The target is an AraC-like ligand binding domain-containing protein.

Target sequence: MTPTALGAVVPENAVRFLGHDTHAHDEPHLVHVVAGTAELVADGAPLTLRTHESVWLAPGVPHSVRLPGGAMALGPVLSPGVEPPVRVHRLGVVPAVTDVLTAVLCAGPVTPEQVAPFRAALEEVLRGVTGDHFVLTLPSHPVARAVAEDARRGGATLEELADRRHASARHVQRLFVEETGLPFGRWRTRAHLNVAIARLRGGSQLDAAARAAGYATRAGLLRALSRETGQPVADLARDPLAVLDRAPRDAGRGTRAARPAERLSA

Starting binder sequence: SKMKEFISELFDQVIEIAKEKGLEELVEVGEELKERHEKGEESEEAALLKALALLNILRGARDDFIIVFVSKP

The predicted pose of the binder on its target:
Amino acid sequence: MTPTALGAVVPENAVRFLGHDTHAHDEPHLVHVVAGTAELVADGAPLTLRTHESVWLAPGVPHSVRLPGGAMALGPVLSPGVEPPVRVHRLGVVPAVTDVLTAVLCAGPVTPEQVAPFRAALEEVLRGVTGDHFVLTLPSHPVARAVAEDARRGGATLEELADRRHASARHVQRLFVEETGLPFGRWRTRAHLNVAIARLRGGSQLDAAARAAGYATRAGLLRALSRETGQPVADLARDPLAVLDRAPRDAGRGTRAARPAERLSA
Amino acid sequence: SKMKEFISELFDQVIEIAKEKGLEELVEVGEELKERHEKGEESEEAALLKALALLNILRGARDDFIIVFVSKP
């Protein structure tokens, strides 16, 4: 069979057997595992996705997919402009993504008009889970940038992180204030809170979002959100996303957030 | 169980439609997945979603939104 025979029957929904060799799309797209394990190489780097995990790929990212052991994945192509924050963005398990894609499979839409609301719902979820609530500037100085990247992943002290780069904590702190408008501690707190907020927008429970952001309890997360947003803990406890969507401008920043929380796009 | 039988029937529909359309690679995939399901080699939820994904392909939606990657037999 020639490479185009199956595509001629179902051109936009052509089946990809055993995955595919390396290719790239002009559009952003998602790879989501329905069941089993998918082994990808994306932008030259290997990654493995398991049941309900997704990766979001920017336009032009070369990738290949292999599906050992009878796994199945979906590869929705997204509208232009629905792009991840980095070229290969691992989402992990996002319950709201799973819910939309499961609903698509159950409903079985067959016309573009029937597909459109599902595509819009998926895209709204994707915008919500990657839109940072607190707009954070990365430092431009190489040392401070490396410290910022390390701080997103853990709780090492500023002194420890600065020492790894042969710099004083005082120097790095000055760079954070000058280049981001925030002291390191507040910058890191907001970076961690952005993780929690993204998990909430993806449908995670408050306890799970708290743990993902490094908080031992939901109460600890709520207090930190209250401090950084100026919103009452009680309101955040009742409906954190509604409160975050109407949070006032970030008055302490040199550059205000370009847009409100992701509620409009959700 | 009734759910087990329902899922087997969905794979039968996949296989029948794929045969009617001359899509032999999909016939092979459908037959393999049906067999795995009947042997209990994966959860009923996974099998159900795989059967539904194959039916979506066979319905001929004209949109890149539903692109399915599967194992060959």

Every structure here, and every change in binding, was computed; none was checked by measurement.

With p.Ile57Ala + p.Phe69Pro, the binder was expected to bind less tightly than the incumbent, here the starting design, which was kept. Ile57, on the third helix, had rested against the target's Val15. Phe69, on the binder's strand, had covered Arg16, His20, Leu67, Ala73 and Leu74 and paired with Ala73 backbone to backbone. The mutant's interface could not be modelled reliably, so its contacts explain nothing. Proline, which lacks a backbone N–H, may have disturbed the strand, but the two swaps were not separated.

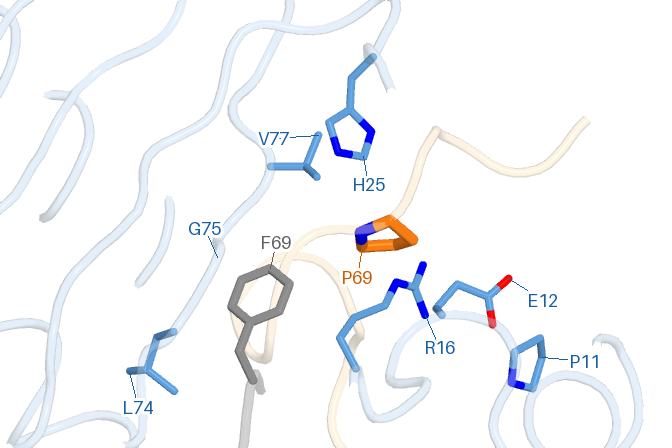
Close-up of p.Phe69Pro laid onto the earlier pose, with the old side chain in gray, the new one in orange and target residues including Arg16, Leu74 and Gly75 in blue. Each close-up shows one of several predicted models, with close polar atoms joined by dashes; the text counts only contacts that most of the models share.

The binder was next altered by p.Arg36Lys + p.Phe65Glu. Its predicted grip on the target was thereby loosened, and the incumbent stayed. Arg36, on the second helix, had used its side chain to hydrogen-bond the backbone of the target's Gly69. Phe65, in the loop before the strand, had filled a largely apolar pocket formed by Pro76, Val104, Val115, Phe118, Arg119 and Leu122. Again no dependable interface was modelled. A plausible reason is that glutamate's charge suits that pocket badly, though the lysine swap may have contributed.

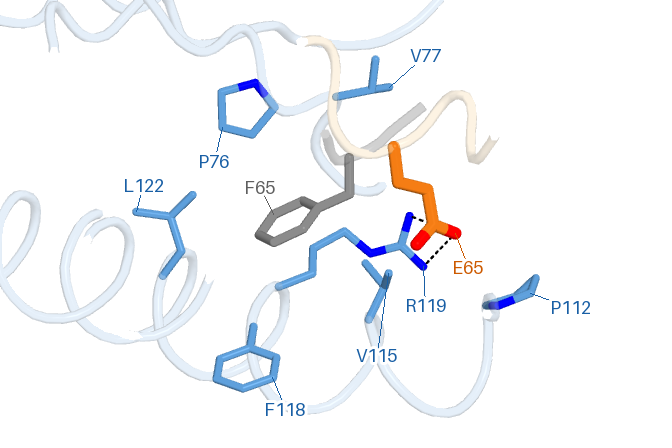
Close-up of p.Phe65Glu among the target's Pro76, Val115, Phe118, Arg119 and Leu122.

For p.Asp63Ser, the predicted binding outlook was neutral, and the incumbent was retained. Asp63, in the same loop, had leaned on the target's Val115. Ser63 instead paired with Glu12 backbone to backbone, and its side chain hydrogen-bonded the backbones of Glu12 and Asn13. Nearby, the binder's Asn56 reached Gly108, and Arg62 reached Pro112 and Val115. The contacts do not show why these additions brought no predicted gain.

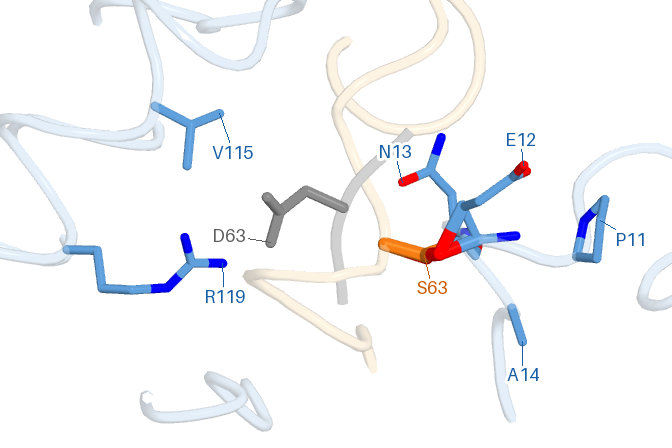
Close-up of p.Asp63Ser near the target's Glu12, Asn13 and Val115.

The p.Asp63Asn mutant showed essentially unchanged predicted binding, so the incumbent held its place. The contact with the target's Val115 gave way to light touches on Asn13 and Ala14. Elsewhere, the binder's Lys72 and Pro73 gained contacts with Gly70, while Leu52 lost Leu105. Asparagine is close to aspartate in size but uncharged, which suggests that a negative charge was not needed here.

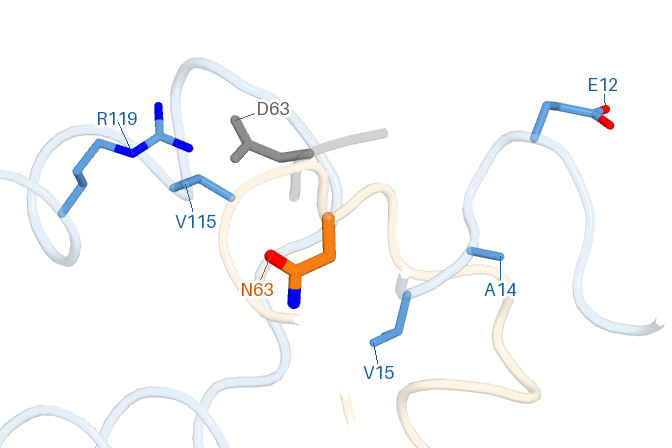
Close-up of p.Asp63Asn near the target's Ala14, Val15 and Val115.

With p.Leu33Tyr, the binder was expected to bind more tightly, and this mutant became the incumbent. Leu33, on the second helix, had only grazed the target's Gly70. Tyr33 lay against Gly70 and Met72, and its side chain hydrogen-bonded the backbone of Ala71. Tyrosine probably helped by combining a broad aromatic ring with a polar hydroxyl. The swap was carried forward.

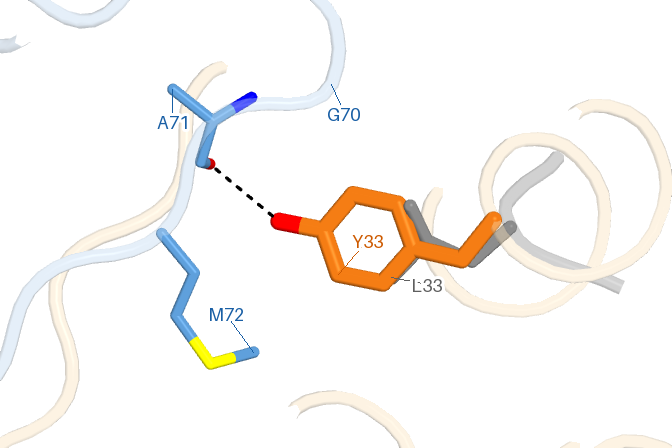
Close-up of p.Leu33Tyr beside the target's Gly70, Ala71 and Met72.

The binder was then altered by p.Leu23Asp + p.Arg62Phe. Its predicted grip on the target was thereby greatly tightened, and both swaps joined p.Leu33Tyr in the new incumbent. Leu23, in a loop, had touched the target's Leu6 and Val9; Asp23 formed a salt bridge with Arg16. Arg62 had made only slight contact with Val10 and Val110; Phe62 covered Val104, Leu105 and Pro109 and paired with Pro109 backbone to backbone. The whole pose also shifted. The binder's Glu25 exchanged Phe17 for a salt bridge with Arg16, Leu49 exchanged Val34 for Thr102, Lys50 reached Ala35, and Leu52 left Leu105. Opposite charges at Arg16 and an aromatic ring on an apolar patch both plausibly helped, but the credit cannot be divided.

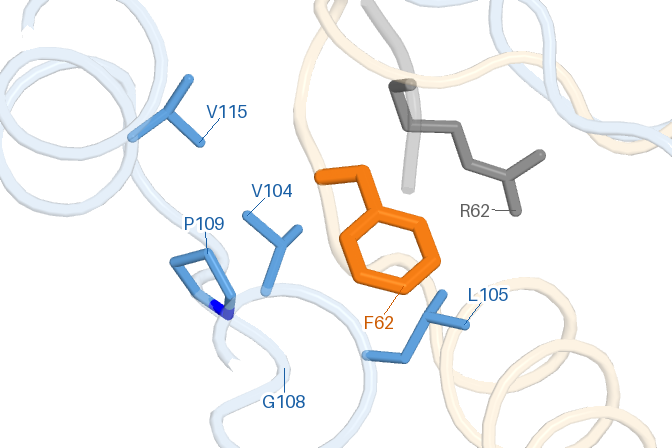
Close-up of p.Arg62Phe, with the old binder laid onto the new pose, near the target's Val104, Leu105 and Pro109.

For p.Asp63Ile + p.Ile66Phe, the predicted binding outlook was negative, and the incumbent remained. In the shifted pose, Asp63 had made a backbone hydrogen bond to the target's His20 and touched Pro112 and Val115; Ile63 kept no lasting contact. On the strand, Phe66 retained Ile66's contacts with Leu74, Pro76 and Val104 and added Gly75 and Leu105. The binder's Arg59, Phe62 and Asp64 also gained contacts. Against this, Glu25 lost its salt bridge with Arg16, Glu32 its hydrogen bond to the backbone of Gly70, and Ile57 its contact with Leu18. The lost charge pairing may have mattered most, but neither swap can be blamed alone.

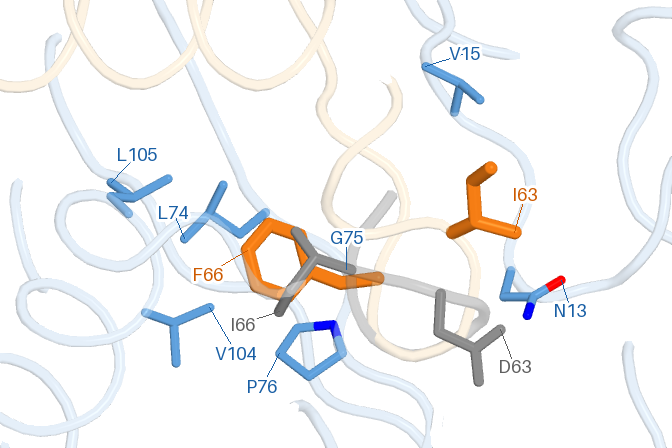
Close-up of p.Asp63Ile and p.Ile66Phe near the target's Leu74, Pro76, Val104 and Leu105.

The p.Leu52Ile + p.Ala61Pro mutant showed far poorer predicted binding, and the incumbent was kept. On the third helix, Ile52 preserved Leu52's contact with the target's Cys106. In the following loop, Ala61 had rested on Gly108, whereas Pro61 merely brushed Val110. The pose shifted: the binder's Leu49 gained Val34, but Ile57 lost Leu18 and Gly19, and Phe62 lost Val104. Proline's rigidity may have displaced the loop, although the paired swaps leave that unproven.

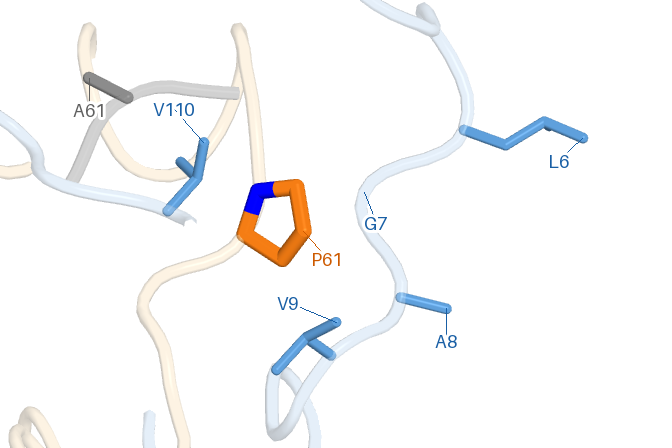
Close-up of p.Ala61Pro, with the old binder laid onto the new pose, near the target's Leu6, Val9 and Val110.

With p.Leu49Met + p.Ile57Gln, the binder was expected to bind about as tightly as before, and the incumbent stood. Both residues sat on the third helix. Met49 kept Leu49's contacts with the target's Thr102 and Leu105. Gln57 stayed on Leu18, adding a side-chain hydrogen bond to its backbone, but left Gly19. Elsewhere, the binder's Leu52 gained Leu105, Glu32 lost its hydrogen bond to Gly70, and Phe69 lost Gly75. Methionine's similar size and apolar character probably made it an easy substitute for leucine.

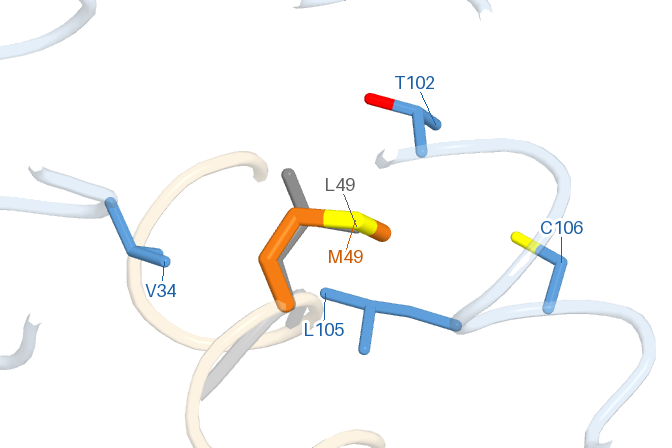
Close-up of p.Leu49Met near the target's Val34, Thr102, Leu105 and Cys106.

The binder was altered by p.Asp63Gly. Its predicted grip on the target was thereby kept about as it was, and the incumbent did not change. The backbone hydrogen bond to the target's His20 and the contact with Pro112 disappeared, leaving faint touches on Pro109, Val110 and Val115. Since glycine has no side chain, the aspartate side chain probably contributed little.

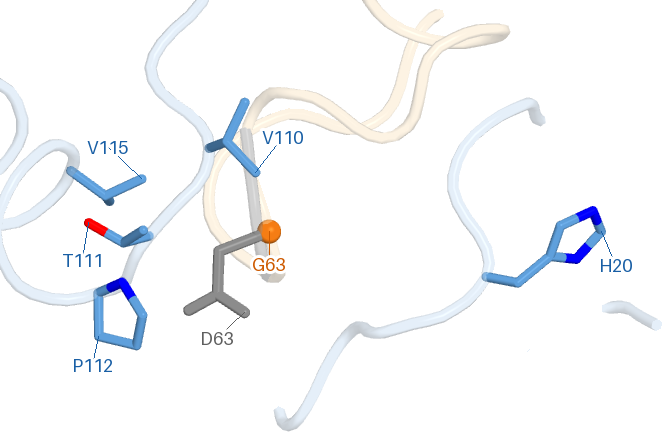
Close-up of p.Asp63Gly near the target's His20, Pro112 and Val115.

For p.Ile57Phe + p.Ser71Gln, the predicted binding outlook was neutral, and the incumbent stayed. Phe57 held the same target residues as Ile57, Leu18 and Gly19. On the strand, Ser71 had touched Leu67; the longer Gln71 also reached Ala14 and Val15, and its side chain hydrogen-bonded the backbone of Leu67. The binder's Arg36 and Val68 gained contacts too, but Glu32 lost its hydrogen bond to Gly70, Arg36 its contact with Gly70, and Val70 its contact with Arg16. These gains and losses may have offset one another.

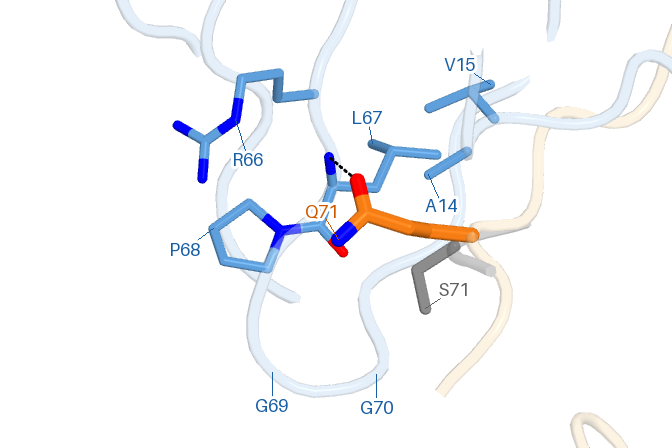
Close-up of p.Ser71Gln near the target's Ala14, Val15 and Leu67.

The p.Asn56Tyr mutant showed far poorer predicted binding, so the incumbent was retained. On the third helix, Asn56 had touched the target's Gly108 while its side chain hydrogen-bonded the backbone of Leu105. Tyr56 kept Gly108 but lost that bond. The binder's Leu49, Phe62 and Val68 gained contacts, whereas Glu32 lost its hydrogen bond to Gly70, Ile57 lost Gly19 and Ala61 lost Gly108. Tyrosine, much bulkier than asparagine, probably fitted this spot poorly.

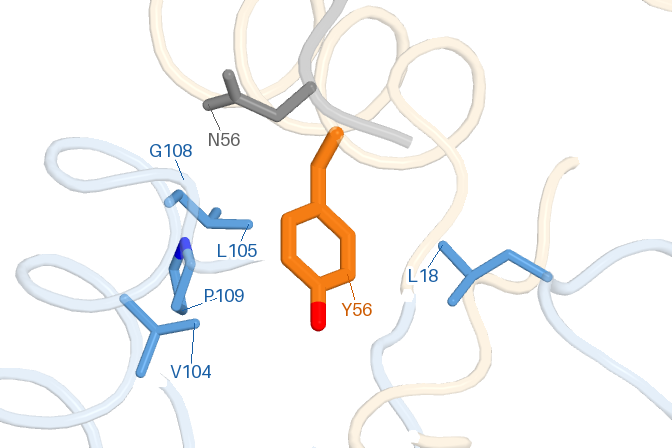
Close-up of p.Asn56Tyr near the target's Leu105, Gly108 and Pro109.

With p.Ile57Val, the binder was expected to bind about as tightly, and the incumbent held. Val57 stayed on the target's Leu18 but gave up Gly19, while the binder's Phe69 gained Val31 and Val70 gained Leu18. Valine is only slightly smaller than isoleucine and equally apolar, which probably explains the tolerance.

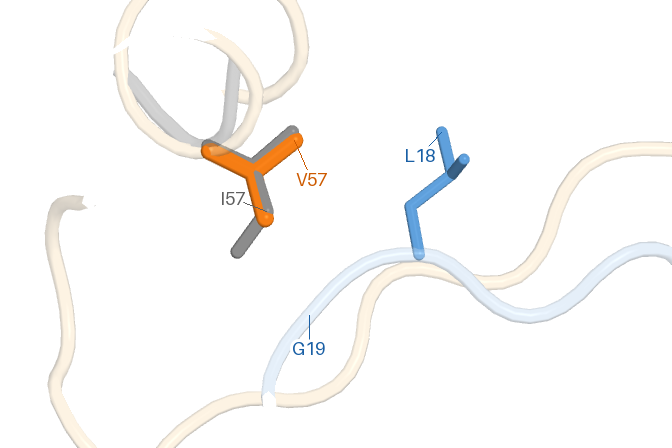
Close-up of p.Ile57Val beside the target's Leu18 and Gly19.

The binder was altered by p.Ala53Lys + p.Ile57Thr. Its predicted grip on the target was thereby greatly loosened, and the incumbent remained. On the third helix, Ala53 had nestled against the target's Met72 and Leu105, and Ile57 against Leu18 and Gly19. The mutant's interface was not modelled reliably, so no new contacts can be read. Lysine, long and charged, is the likelier culprit at such an apolar spot, but the pair leaves this open.

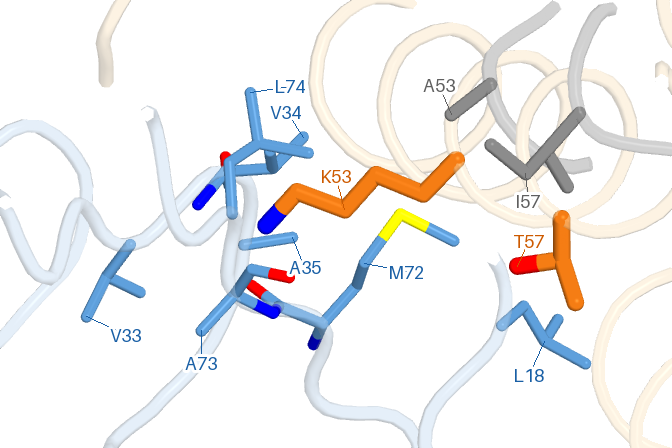
Close-up of p.Ala53Lys and p.Ile57Thr laid onto the earlier pose, near the target's Leu18, Val34 and Met72.

For p.Leu49Gln + p.Phe65Leu, the predicted binding outlook was strongly negative, and the incumbent was kept. Gln49 held the target's Leu105, exchanged Thr102 for Val34 and hydrogen-bonded His52. Leu65 kept Phe65's backbone pairing with Val77 and its contacts with Val115 and Arg119, but lost Pro76, Val104, Phe118 and Leu122. The binder's Lys72 also left Val15. Leucine, smaller and without a ring, probably filled the pocket less well, though the glutamine may share the blame.

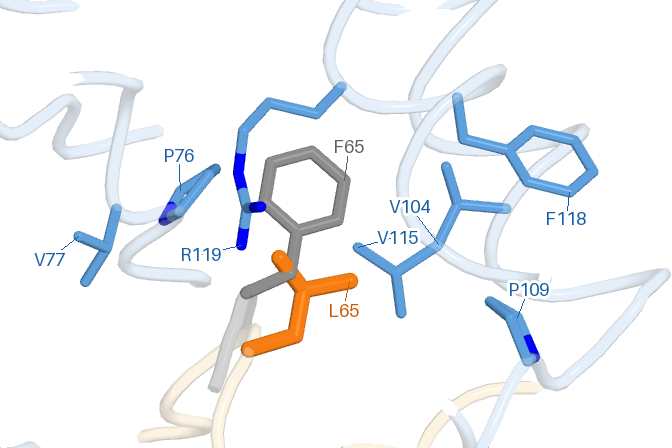
Close-up of p.Phe65Leu near the target's Pro76, Val104, Val115, Phe118 and Arg119.

The p.Arg36Glu + p.Val68Leu mutant showed much the same predicted binding, and the incumbent stayed. On the second helix, Arg36 had rested on the target's Gly70; Glu36 only skimmed Gly69 and Gly70. On the strand, Leu68 kept Val68's contact with Met72 but lost the backbone pairing with Leu18. The binder's Arg59 gained a side-chain hydrogen bond to the backbone of Gly108, while Lys72 lost its backbone pairing with Ala14. The contacts do not explain why these losses cost so little.

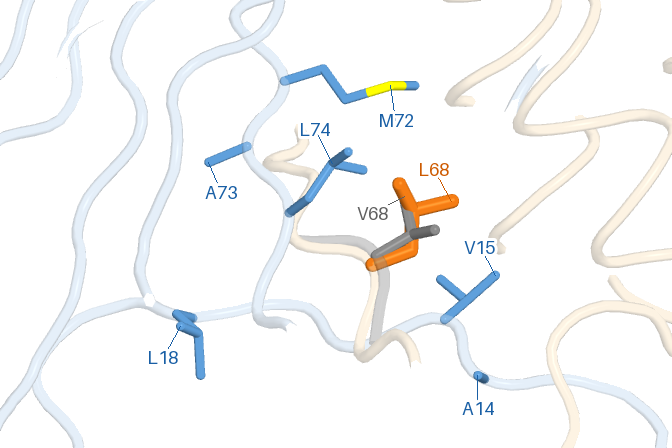
Close-up of p.Val68Leu near the target's Leu18, Met72 and Leu74.

With p.Phe65Tyr, the binder was expected to bind less tightly, and the incumbent was not replaced. Tyr65 kept the backbone pairing with the target's Val77 and the contact with Val115, and it gained Pro112. It lost Pro76, Val104, Phe118, Arg119 and Leu122. The binder's Arg36, Leu49 and Val68 gained contacts, while Ala53, Ile57 and Asp63 each lost one. The ring was still present, so the added polar hydroxyl was probably unwelcome in this largely apolar pocket.

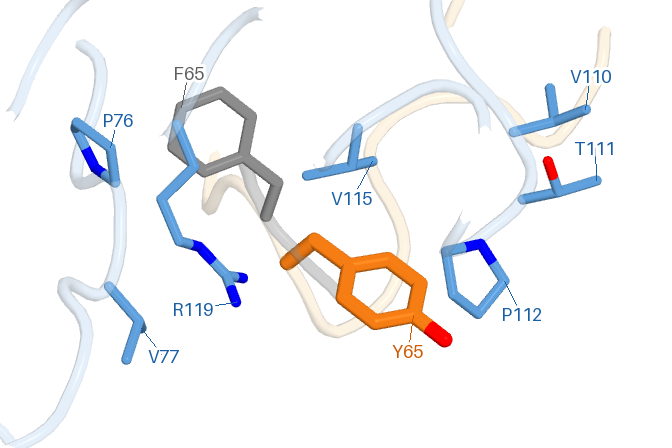
Close-up of p.Phe65Tyr near the target's Pro76, Pro112, Val115 and Arg119.

The best design overall was therefore the starting binder carrying p.Leu23Asp, p.Leu33Tyr and p.Arg62Phe, predicted to bind far better than the starting design.

Best binder sequence: SKMKEFISELFDQVIEIAKEKGDEELVEVGEEYKERHEKGEESEEAALLKALALLNILRGAFDDFIIVFVSKP

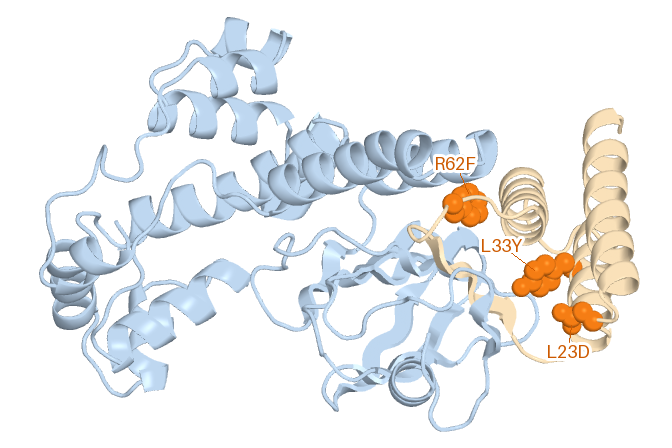
The whole complex, with the target in pale blue, the binder in pale orange and the side chains that differ from the starting design as orange spheres.

The predictions favor a binder that matches this target's mix of apolar surface, exposed backbone and one useful positive charge. Position 65 called most clearly for phenylalanine, to fill the pocket around Val104, Val115, Phe118 and Leu122: tyrosine alone was predicted to be worse, and leucine and glutamate fared badly in pairs. Position 33 favored tyrosine, which could cover Gly70 and Met72 and hydrogen-bond the backbone of Ala71. Position 56 favored asparagine, whose side chain bonded the backbone of Leu105; tyrosine there was costly.

An acidic residue at 23, facing Arg16, and phenylalanine at 62, over Val104, Leu105 and Pro109, came together with a large predicted gain, so their separate worth is unknown. Position 49 accepted methionine in a neutral pair, which hints that an apolar side chain is enough there.

Some positions were forgiving. Position 63 tolerated serine, asparagine and glycine, and position 57 tolerated valine alone and glutamine or phenylalanine in pairs. Neither seems a promising place to seek large gains.

What to avoid is charge or added polarity in the pocket at 65 and bulk at 56. More tentatively, because each was tested only in a pair, the predictions also advise against lysine at 53 and proline at 61 or within the strand at 69.